User: What is the target, and where is the site?

Reply: It is an ACT domain-containing protein from Methylococcales, possibly just one domain of it. The site spans a helix, neighbouring strands and nearby loops.

User: The binder is a nanobody, numbered sequentially along its chain.

Target: MRLPIIITASSNDHLLNNIMQFFLTQKVHISNVTLHTASDATATLLLSVHITDIQQLESLLEKALHLTGIINATRKK

Starting binder: QVQLVESGGGLVQPGGSLRLSCAASGSTFPDNGRGWYRQAPGKQRELVAHIYIRDITLYADSVKGRFTISRDNAKNTVYLQMNSLKPEDTAVYYCNEEEFRGSGGVWSYDFETASWGQGTQVTVSS

Co-folded model of the target and the binder:
Amino acid sequence: MRLPIIITASSNDHLLNNIMQFFLTQKVHISNVTLHTASDATATLLLSVHITDIQQLESLLEKALHLTGIINATRKK
Amino acid sequence: QVQLVESGGGLVQPGGSLRLSCAASGSTFPDNGRGWYRQAPGKQRELVAHIYIRDITLYADSVKGRFTISRDNAKNTVYLQMNSLKPEDTAVYYCNEEEFRGSGGVWSYDFETASWGQGTQVTVSS
Repeated sequence: MRLPIIITASSNDHLLNNIMQFFLTQKVHISNVTLHTASDATATLLLSVHITDIQQLESLLEKALHLTGIINATRKK
Repeated sequence: QVQLVESGGGLVQPGGSLRLSCAASGSTFPDNGRGWYRQAPGKQRELVAHIYIRDITLYADSVKGRFTISRDNAKNTVYLQMNSLKPEDTAVYYCNEEEFRGSGGVWSYDFETASWGQGTQVTVSS
């Protein structure tokens, strides 16, 4: 199933690479990514991810919070 | 419209090297994403390497340190240098292009509506 997620993070030159690499390492397909940068040096990524169940999604979001610079990672509703 | 043509595939022994090329013609832009994917018989297509704006690169764990993606914007061509090839690298290799959209502090890629090449066979066998 495909679900939208939101990641907020400190903006930096490696943010996109680190996040895309994380999902690739987890073998999670991403159908799109949108990046918003704000004047307060934060960034918001909207990603659409392909997962098998909600428990996979919850585990994935918990792991994403441990990436450097990540402030929050949640399902978009 | 963009048209993508892969070349450089072939038969090689384990430990060998190949360089794949993907030439784009038609409407293409330097900021578009370009990637290499592969599909072995009976398996799903998987990402091998990708290059984004500002030459940000991404590699599958199985190929890190062995494969290098690069591009030459003057020729609208991306390359995949494949070293230390293993039998498990045997697959049809496809290149793609994903449209970049950007305005102000917002930009995006859509990976589902990409343009794809026809593929080139890579076979690693003794």

How are changes judged?

Reply: Every structure and outcome is computed, and nothing is measured in a lab. Each variant is compared with the incumbent, the best design so far.

User: p.Tyr52Leu with p.Phe111Tyr would impair predicted recognition. True?

Reply: True, severely, and no reliable pose emerges. CDR2's Tyr52 only grazes target Met20, whereas CDR3's Phe111 nestles against target Met20, Ile30 and Val33. An added hydroxyl may suit that greasy patch poorly, though either change could be responsible.

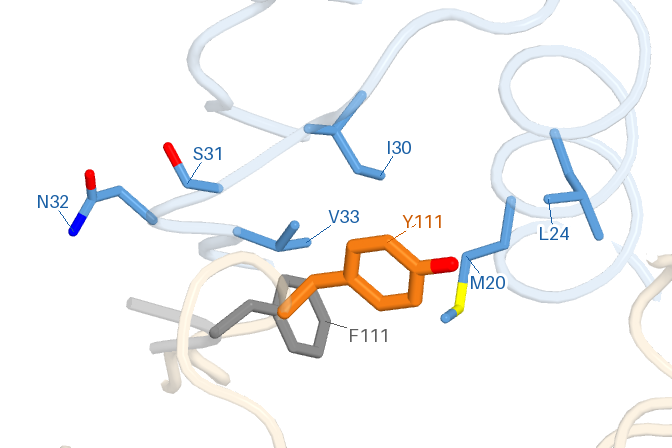
p.Phe111Tyr near target Met20, Ile30 and Val33, with the old side chain gray, the new orange and target residues blue. These views use one predicted model apiece and draw its polar contacts as dashes; the text counts only contacts that most of the models share.

User: With p.Ile56Arg and p.Trp107Phe, is predicted binding stronger or weaker?

Reply: Stronger, so both carry forward. In CDR2, Arg56 trades isoleucine's contact with target Asn17 for a hydrogen bond to target Asp13's backbone. In CDR3, Phe107 preserves tryptophan's packing on target Leu16 and Leu35. Binder Tyr52 also gains hydrogen bonds to target Asn17. Neither change can take sole credit.

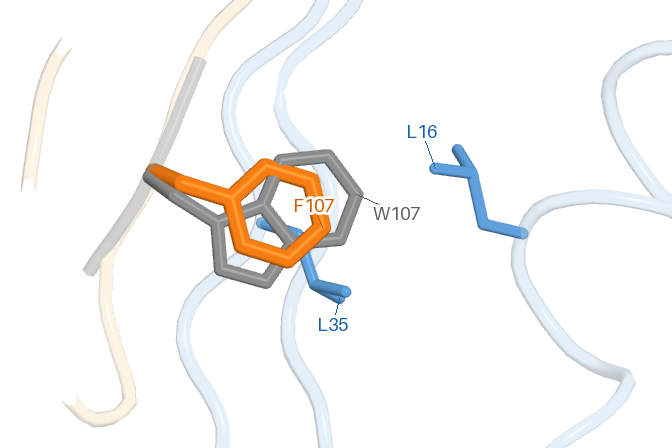
p.Trp107Phe beside target Leu16 and Leu35.

User: Is p.Leu58Ala with p.Glu112Asp predicted to be better, worse or the same?

Reply: Much worse. CDR2's Leu58 rests on target Met20 and Gln21, which alanine scarcely reaches, and binder Tyr52 loses its bonds to target Asn17. CDR3's Asp112 keeps glutamate's salt bridge to target Arg2, so lost helix packing seems the likelier cause.

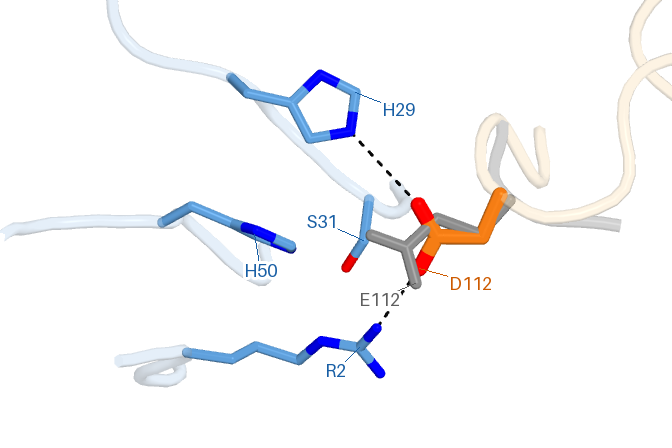
p.Glu112Asp near target Arg2, His29, Ser31 and His50.

User: p.Tyr59Leu plus p.Ser108Thr would weaken modelled recognition. True?

Reply: Not true; it stays steady, and the incumbent remains. CDR2 position 59 bonds to target Gln21 through its backbone, which leucine preserves. In CDR3, Thr108 hydrogen-bonds to target Thr34, where serine packs.

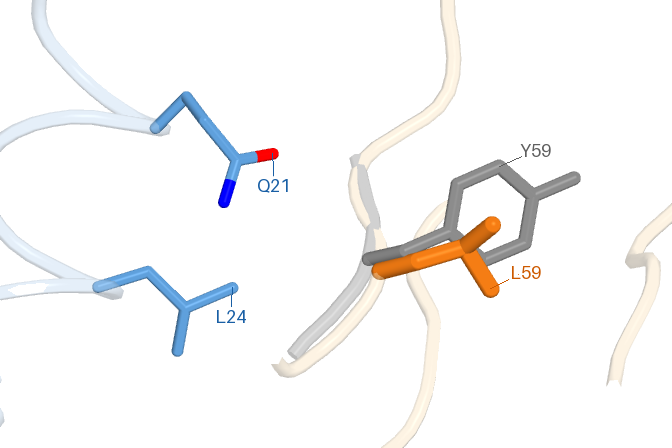
p.Tyr59Leu beside target Gln21 and Leu24.

User: Would p.Tyr109Gly and p.Glu112Ile make a stronger or weaker predicted binder?

Reply: Far weaker, with no dependable pose. CDR3's Tyr109 pairs backbones with target Val33, and flexible glycine may loosen that pairing. Isoleucine also cannot replace glutamate's salt bridge to target Arg2.

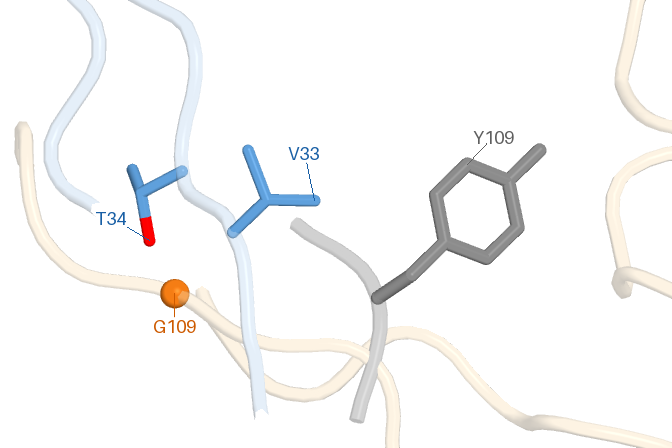
p.Tyr109Gly near target Val33 and Thr34, with the variant laid onto the earlier design's pose.

User: How does p.Tyr59Ala with p.Tyr109Phe compare in the predictions?

Reply: It is much worse. Both positions keep their backbone bonds, to target Gln21 and Val33 respectively, and binder Phe111 merely loses contact with target Asn32. The contacts don't explain so large a drop.

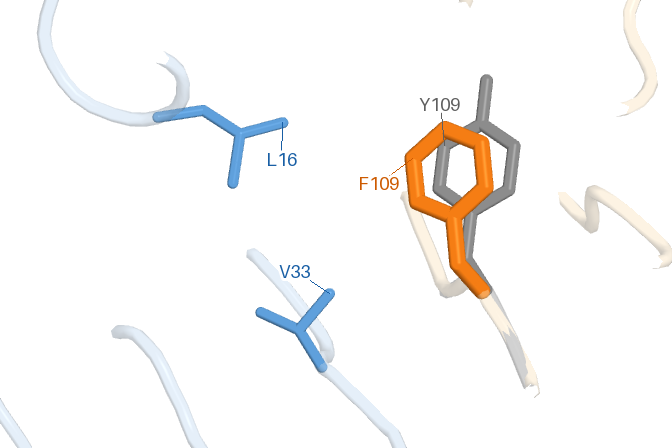
p.Tyr109Phe beside target Leu16 and Val33.

User: p.Val106Ser with p.Glu112Leu would hurt predicted recognition. True?

Reply: True, greatly; the model finds no convincing pose. CDR3's Val106 leans on target His36, and serine offers less nonpolar surface. Leucine puts a greasy group where glutamate meets target Arg2. Either could matter.

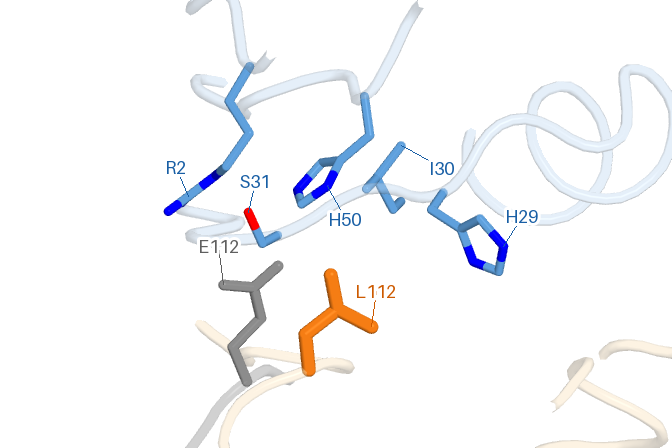
p.Glu112Leu near target Arg2, His29, Ser31 and His50.

User: Do p.Gly105Ser, p.Phe107Ile and p.Glu112Ala strengthen or weaken predicted binding?

Reply: They strengthen it, and all carry forward. In CDR3, Ser105 adds a side-chain bond to target Thr37's backbone, while Ile107 retains packing on target Leu35. Ala112 gives up the salt bridge but pairs backbones with target Ser31, and binder Ser108 gains bonds to target Val33 and Thr34. Better strand pairing may outweigh the lost charge.

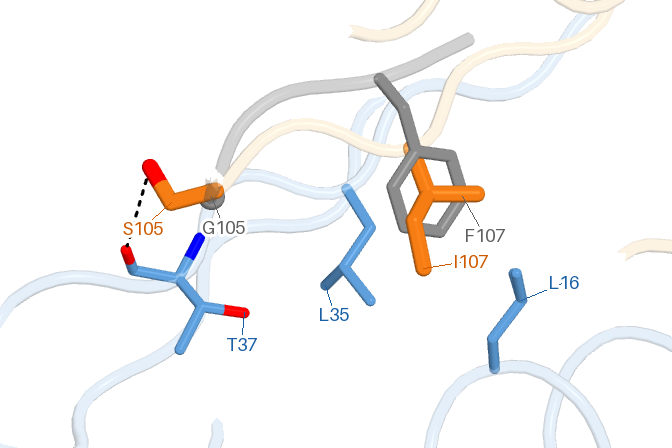
p.Phe107Ile and p.Gly105Ser along target Leu16, Leu35 and Thr37.

User: Is p.Ala112Asp with p.Thr113Arg computed to be better, worse or the same?

Reply: Better, making it the incumbent. Asp112 keeps alanine's backbone pairing, restores the salt bridge to target Arg2 and hydrogen-bonds to target His29 and Ser31. CDR3 position 113 has no lasting target contact either way, so the short acid probably drives the gain, though it isn't tested alone.

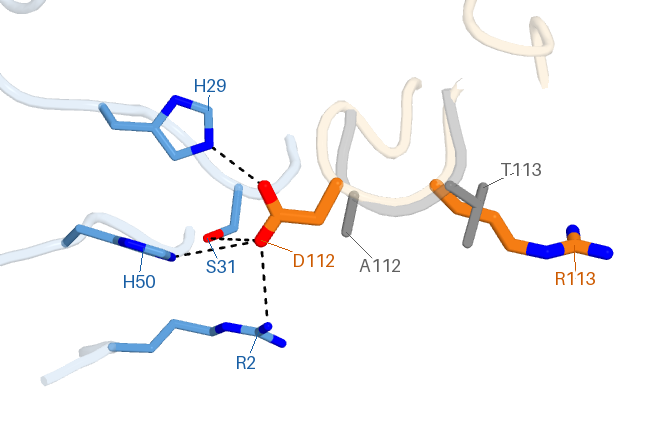
p.Ala112Asp and p.Thr113Arg near target Arg2, His29 and Ser31.

User: p.Arg56Leu, p.Ile107Trp and p.Asp112Glu would impair modelled recognition. True?

Reply: True, by a wide margin. Leu56 loses the bond to target Asp13. Glu112 still reaches target Arg2 and adds His50, but drops the hydrogen bonds to His29 and Ser31. Trp107 keeps isoleucine's contacts, so the lost polar bonds are plausible causes.

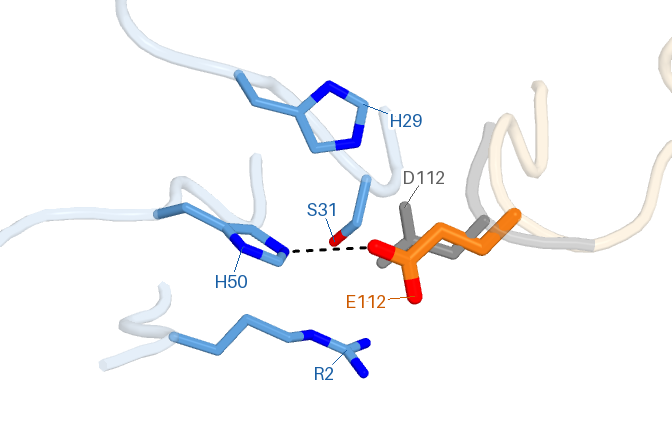
p.Asp112Glu among target Arg2, His29, Ser31 and His50.

User: With p.Tyr52Leu, p.Leu58Ile and p.Ser108His, is expected binding stronger or weaker?

Reply: Neither, so the incumbent stays. Leu52 sheds tyrosine's bonds to target Asn17 but still touches Leu16 and Met20. Ile58 extends its packing to target Asn17 and Leu24, and His108 keeps serine's hydrogen bonds. Leucine's acceptability here casts more suspicion on p.Phe111Tyr in the first variant.

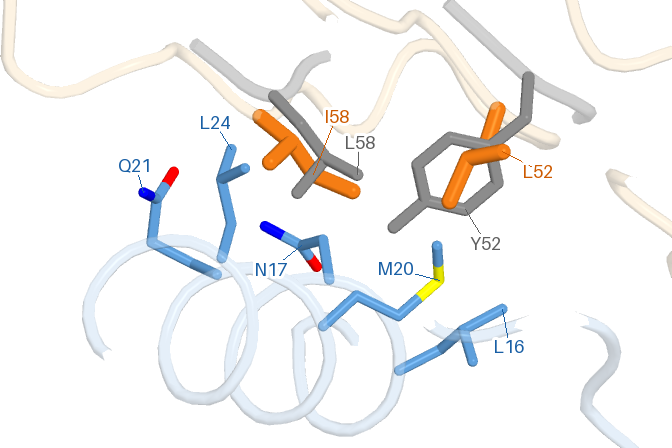
p.Leu58Ile and p.Tyr52Leu against target Leu16, Asn17, Met20, Gln21 and Leu24.

User: Where do the predictions place p.Val106Glu with p.Phe111His?

Reply: Far below the incumbent. Glu106 shifts from target His36 to Thr34. His111 loses phenylalanine's contacts with target Met20, Ile30 and Val33, and binder Asp112 loses its bonds to target His29 and Ser31. A polar ring probably covers the hydrophobic patch poorly, although Glu106 may contribute.

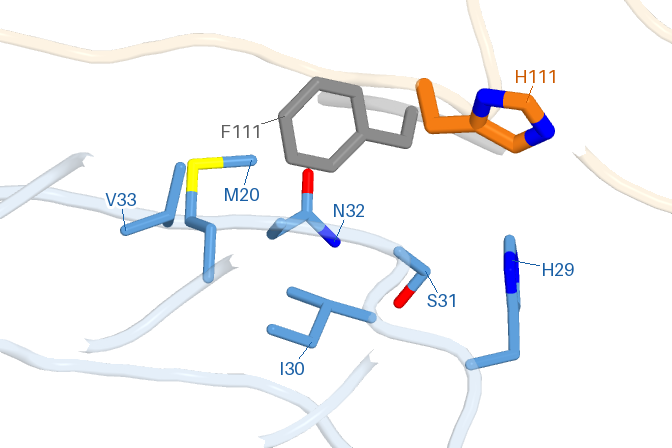
p.Phe111His near target Met20, His29, Ile30, Ser31 and Val33.

User: p.Tyr52Phe with p.Leu58Ile would impair predicted recognition. True?

Reply: Not true; it improves, and both carry forward. Phe52 gives up the bonds to target Asn17 while staying against Leu16 and Met20. Ile58 again spreads across target Asn17, Met20, Gln21 and Leu24, and binder Arg56 settles against target His14 and Asn17. This helix seems to reward broad packing.

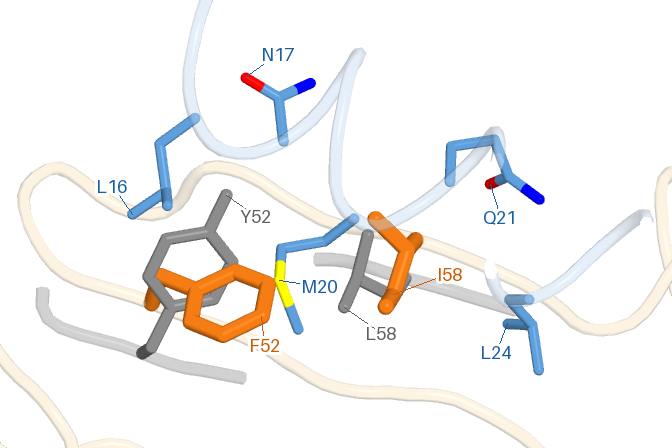
p.Leu58Ile and p.Tyr52Phe against target Leu16, Asn17, Met20, Gln21 and Leu24.

User: Would p.Ile58His and p.Tyr109Leu give a stronger or weaker modelled binder?

Reply: Much weaker, without a trustworthy pose. Histidine puts a polar ring where Ile58 covers the target helix, and leucine removes the aromatic ring lying against target Val33. Their effects can't be separated.

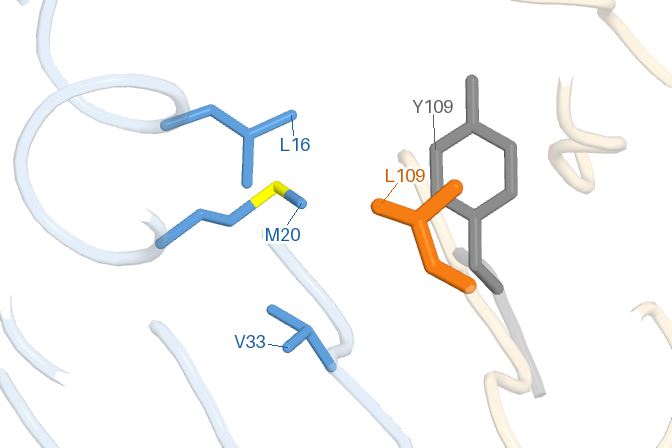
p.Tyr109Leu near target Leu16, Met20 and Val33.

User: Is p.Phe29Ser with p.Ser105Gly predicted to be better, worse or the same?

Reply: About the same, so neither is kept. Binder position 29, in CDR1, has no consistent target contact. Gly105 loses serine's bonds to target His36 and Thr37 but preserves the backbone pairing, which appears sufficient.

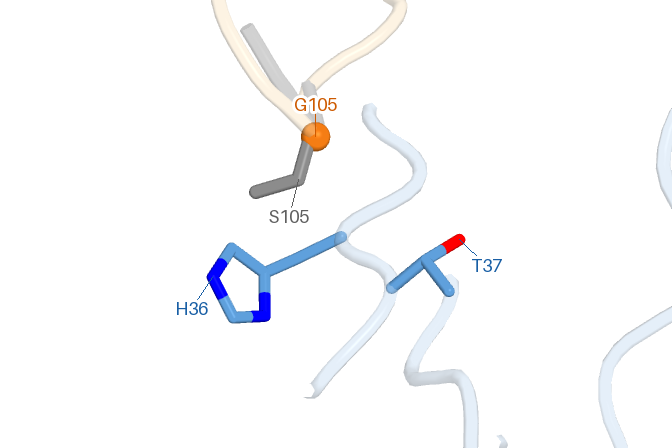
p.Ser105Gly beside target His36 and Thr37.

User: p.Phe52Tyr with p.Asp110Asn would reduce predicted recognition. True?

Reply: True, and the incumbent stands. Tyr52 regains its bonds to target Asn17, but binder Ile58 loses contact with that residue, as does Arg56 with target His14. CDR3 position 110 only brushes the target either way. The hydroxyl may disturb neighbouring packing, though the lost charge could also matter.

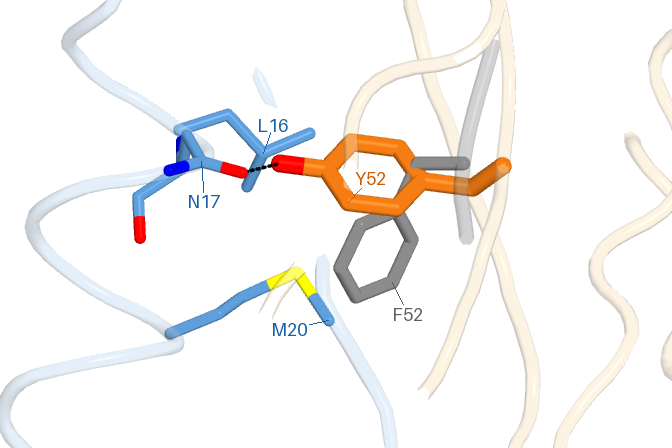
p.Phe52Tyr beside target Leu16, Asn17 and Met20.

User: Do p.Ile107Val and p.Ser108Gln make expected binding stronger or weaker?

Reply: Neither; it is comparable, and they are not kept. Val107 loses packing on target Leu35 but holds the backbone bond. Gln108 keeps a bond to target Thr34 while losing the one to Val33. Both positions seem tolerant.

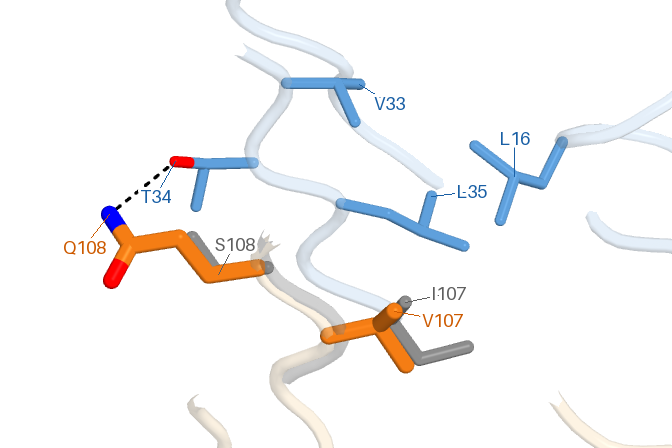
p.Ile107Val and p.Ser108Gln along target Leu16, Val33, Thr34 and Leu35.

User: Which design is best overall?

Reply: The incumbent formed by p.Tyr52Phe and p.Leu58Ile, which also carries p.Ile56Arg, p.Gly105Ser, p.Trp107Ile, p.Glu112Asp and p.Thr113Arg. It is predicted to bind far better than the start, with a confidently modelled interface.

Final binder: QVQLVESGGGLVQPGGSLRLSCAASGSTFPDNGRGWYRQAPGKQRELVAHIFIRDRTIYADSVKGRFTISRDNAKNTVYLQMNSLKPEDTAVYYCNEEEFRGSGSVISYDFDRASWGQGTQVTVSS

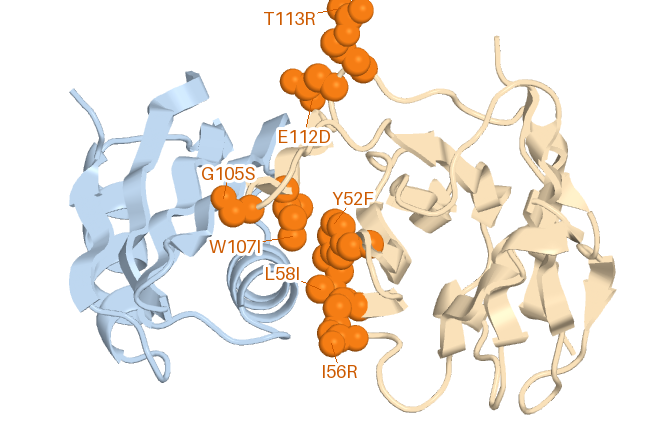
The final complex, with the target pale blue, the binder pale orange and side chains differing from the start as orange spheres.

User: What does this target want from a binder?

Reply: The predictions favor a CDR3 that pairs backbones with the target strand from Ser31 to Thr37. Along it, they favor Phe111 on the hydrophobic patch around target Met20, Tyr109 at target Val33, Val106 at target His36, and the short acid Asp112 by target Arg2 and His29. In CDR2, they favor nonpolar Phe52 and Ile58 against the helix, with Arg56 reaching target Asp13. Binder positions 105, 107 and 108 allow more variety.

They disfavor polar rings at 111, alanine or histidine at 58, polar residues at 106, bulky hydrophobes at 112 and replacing Tyr109. Because changes come in groups, each of these preferences remains an inference.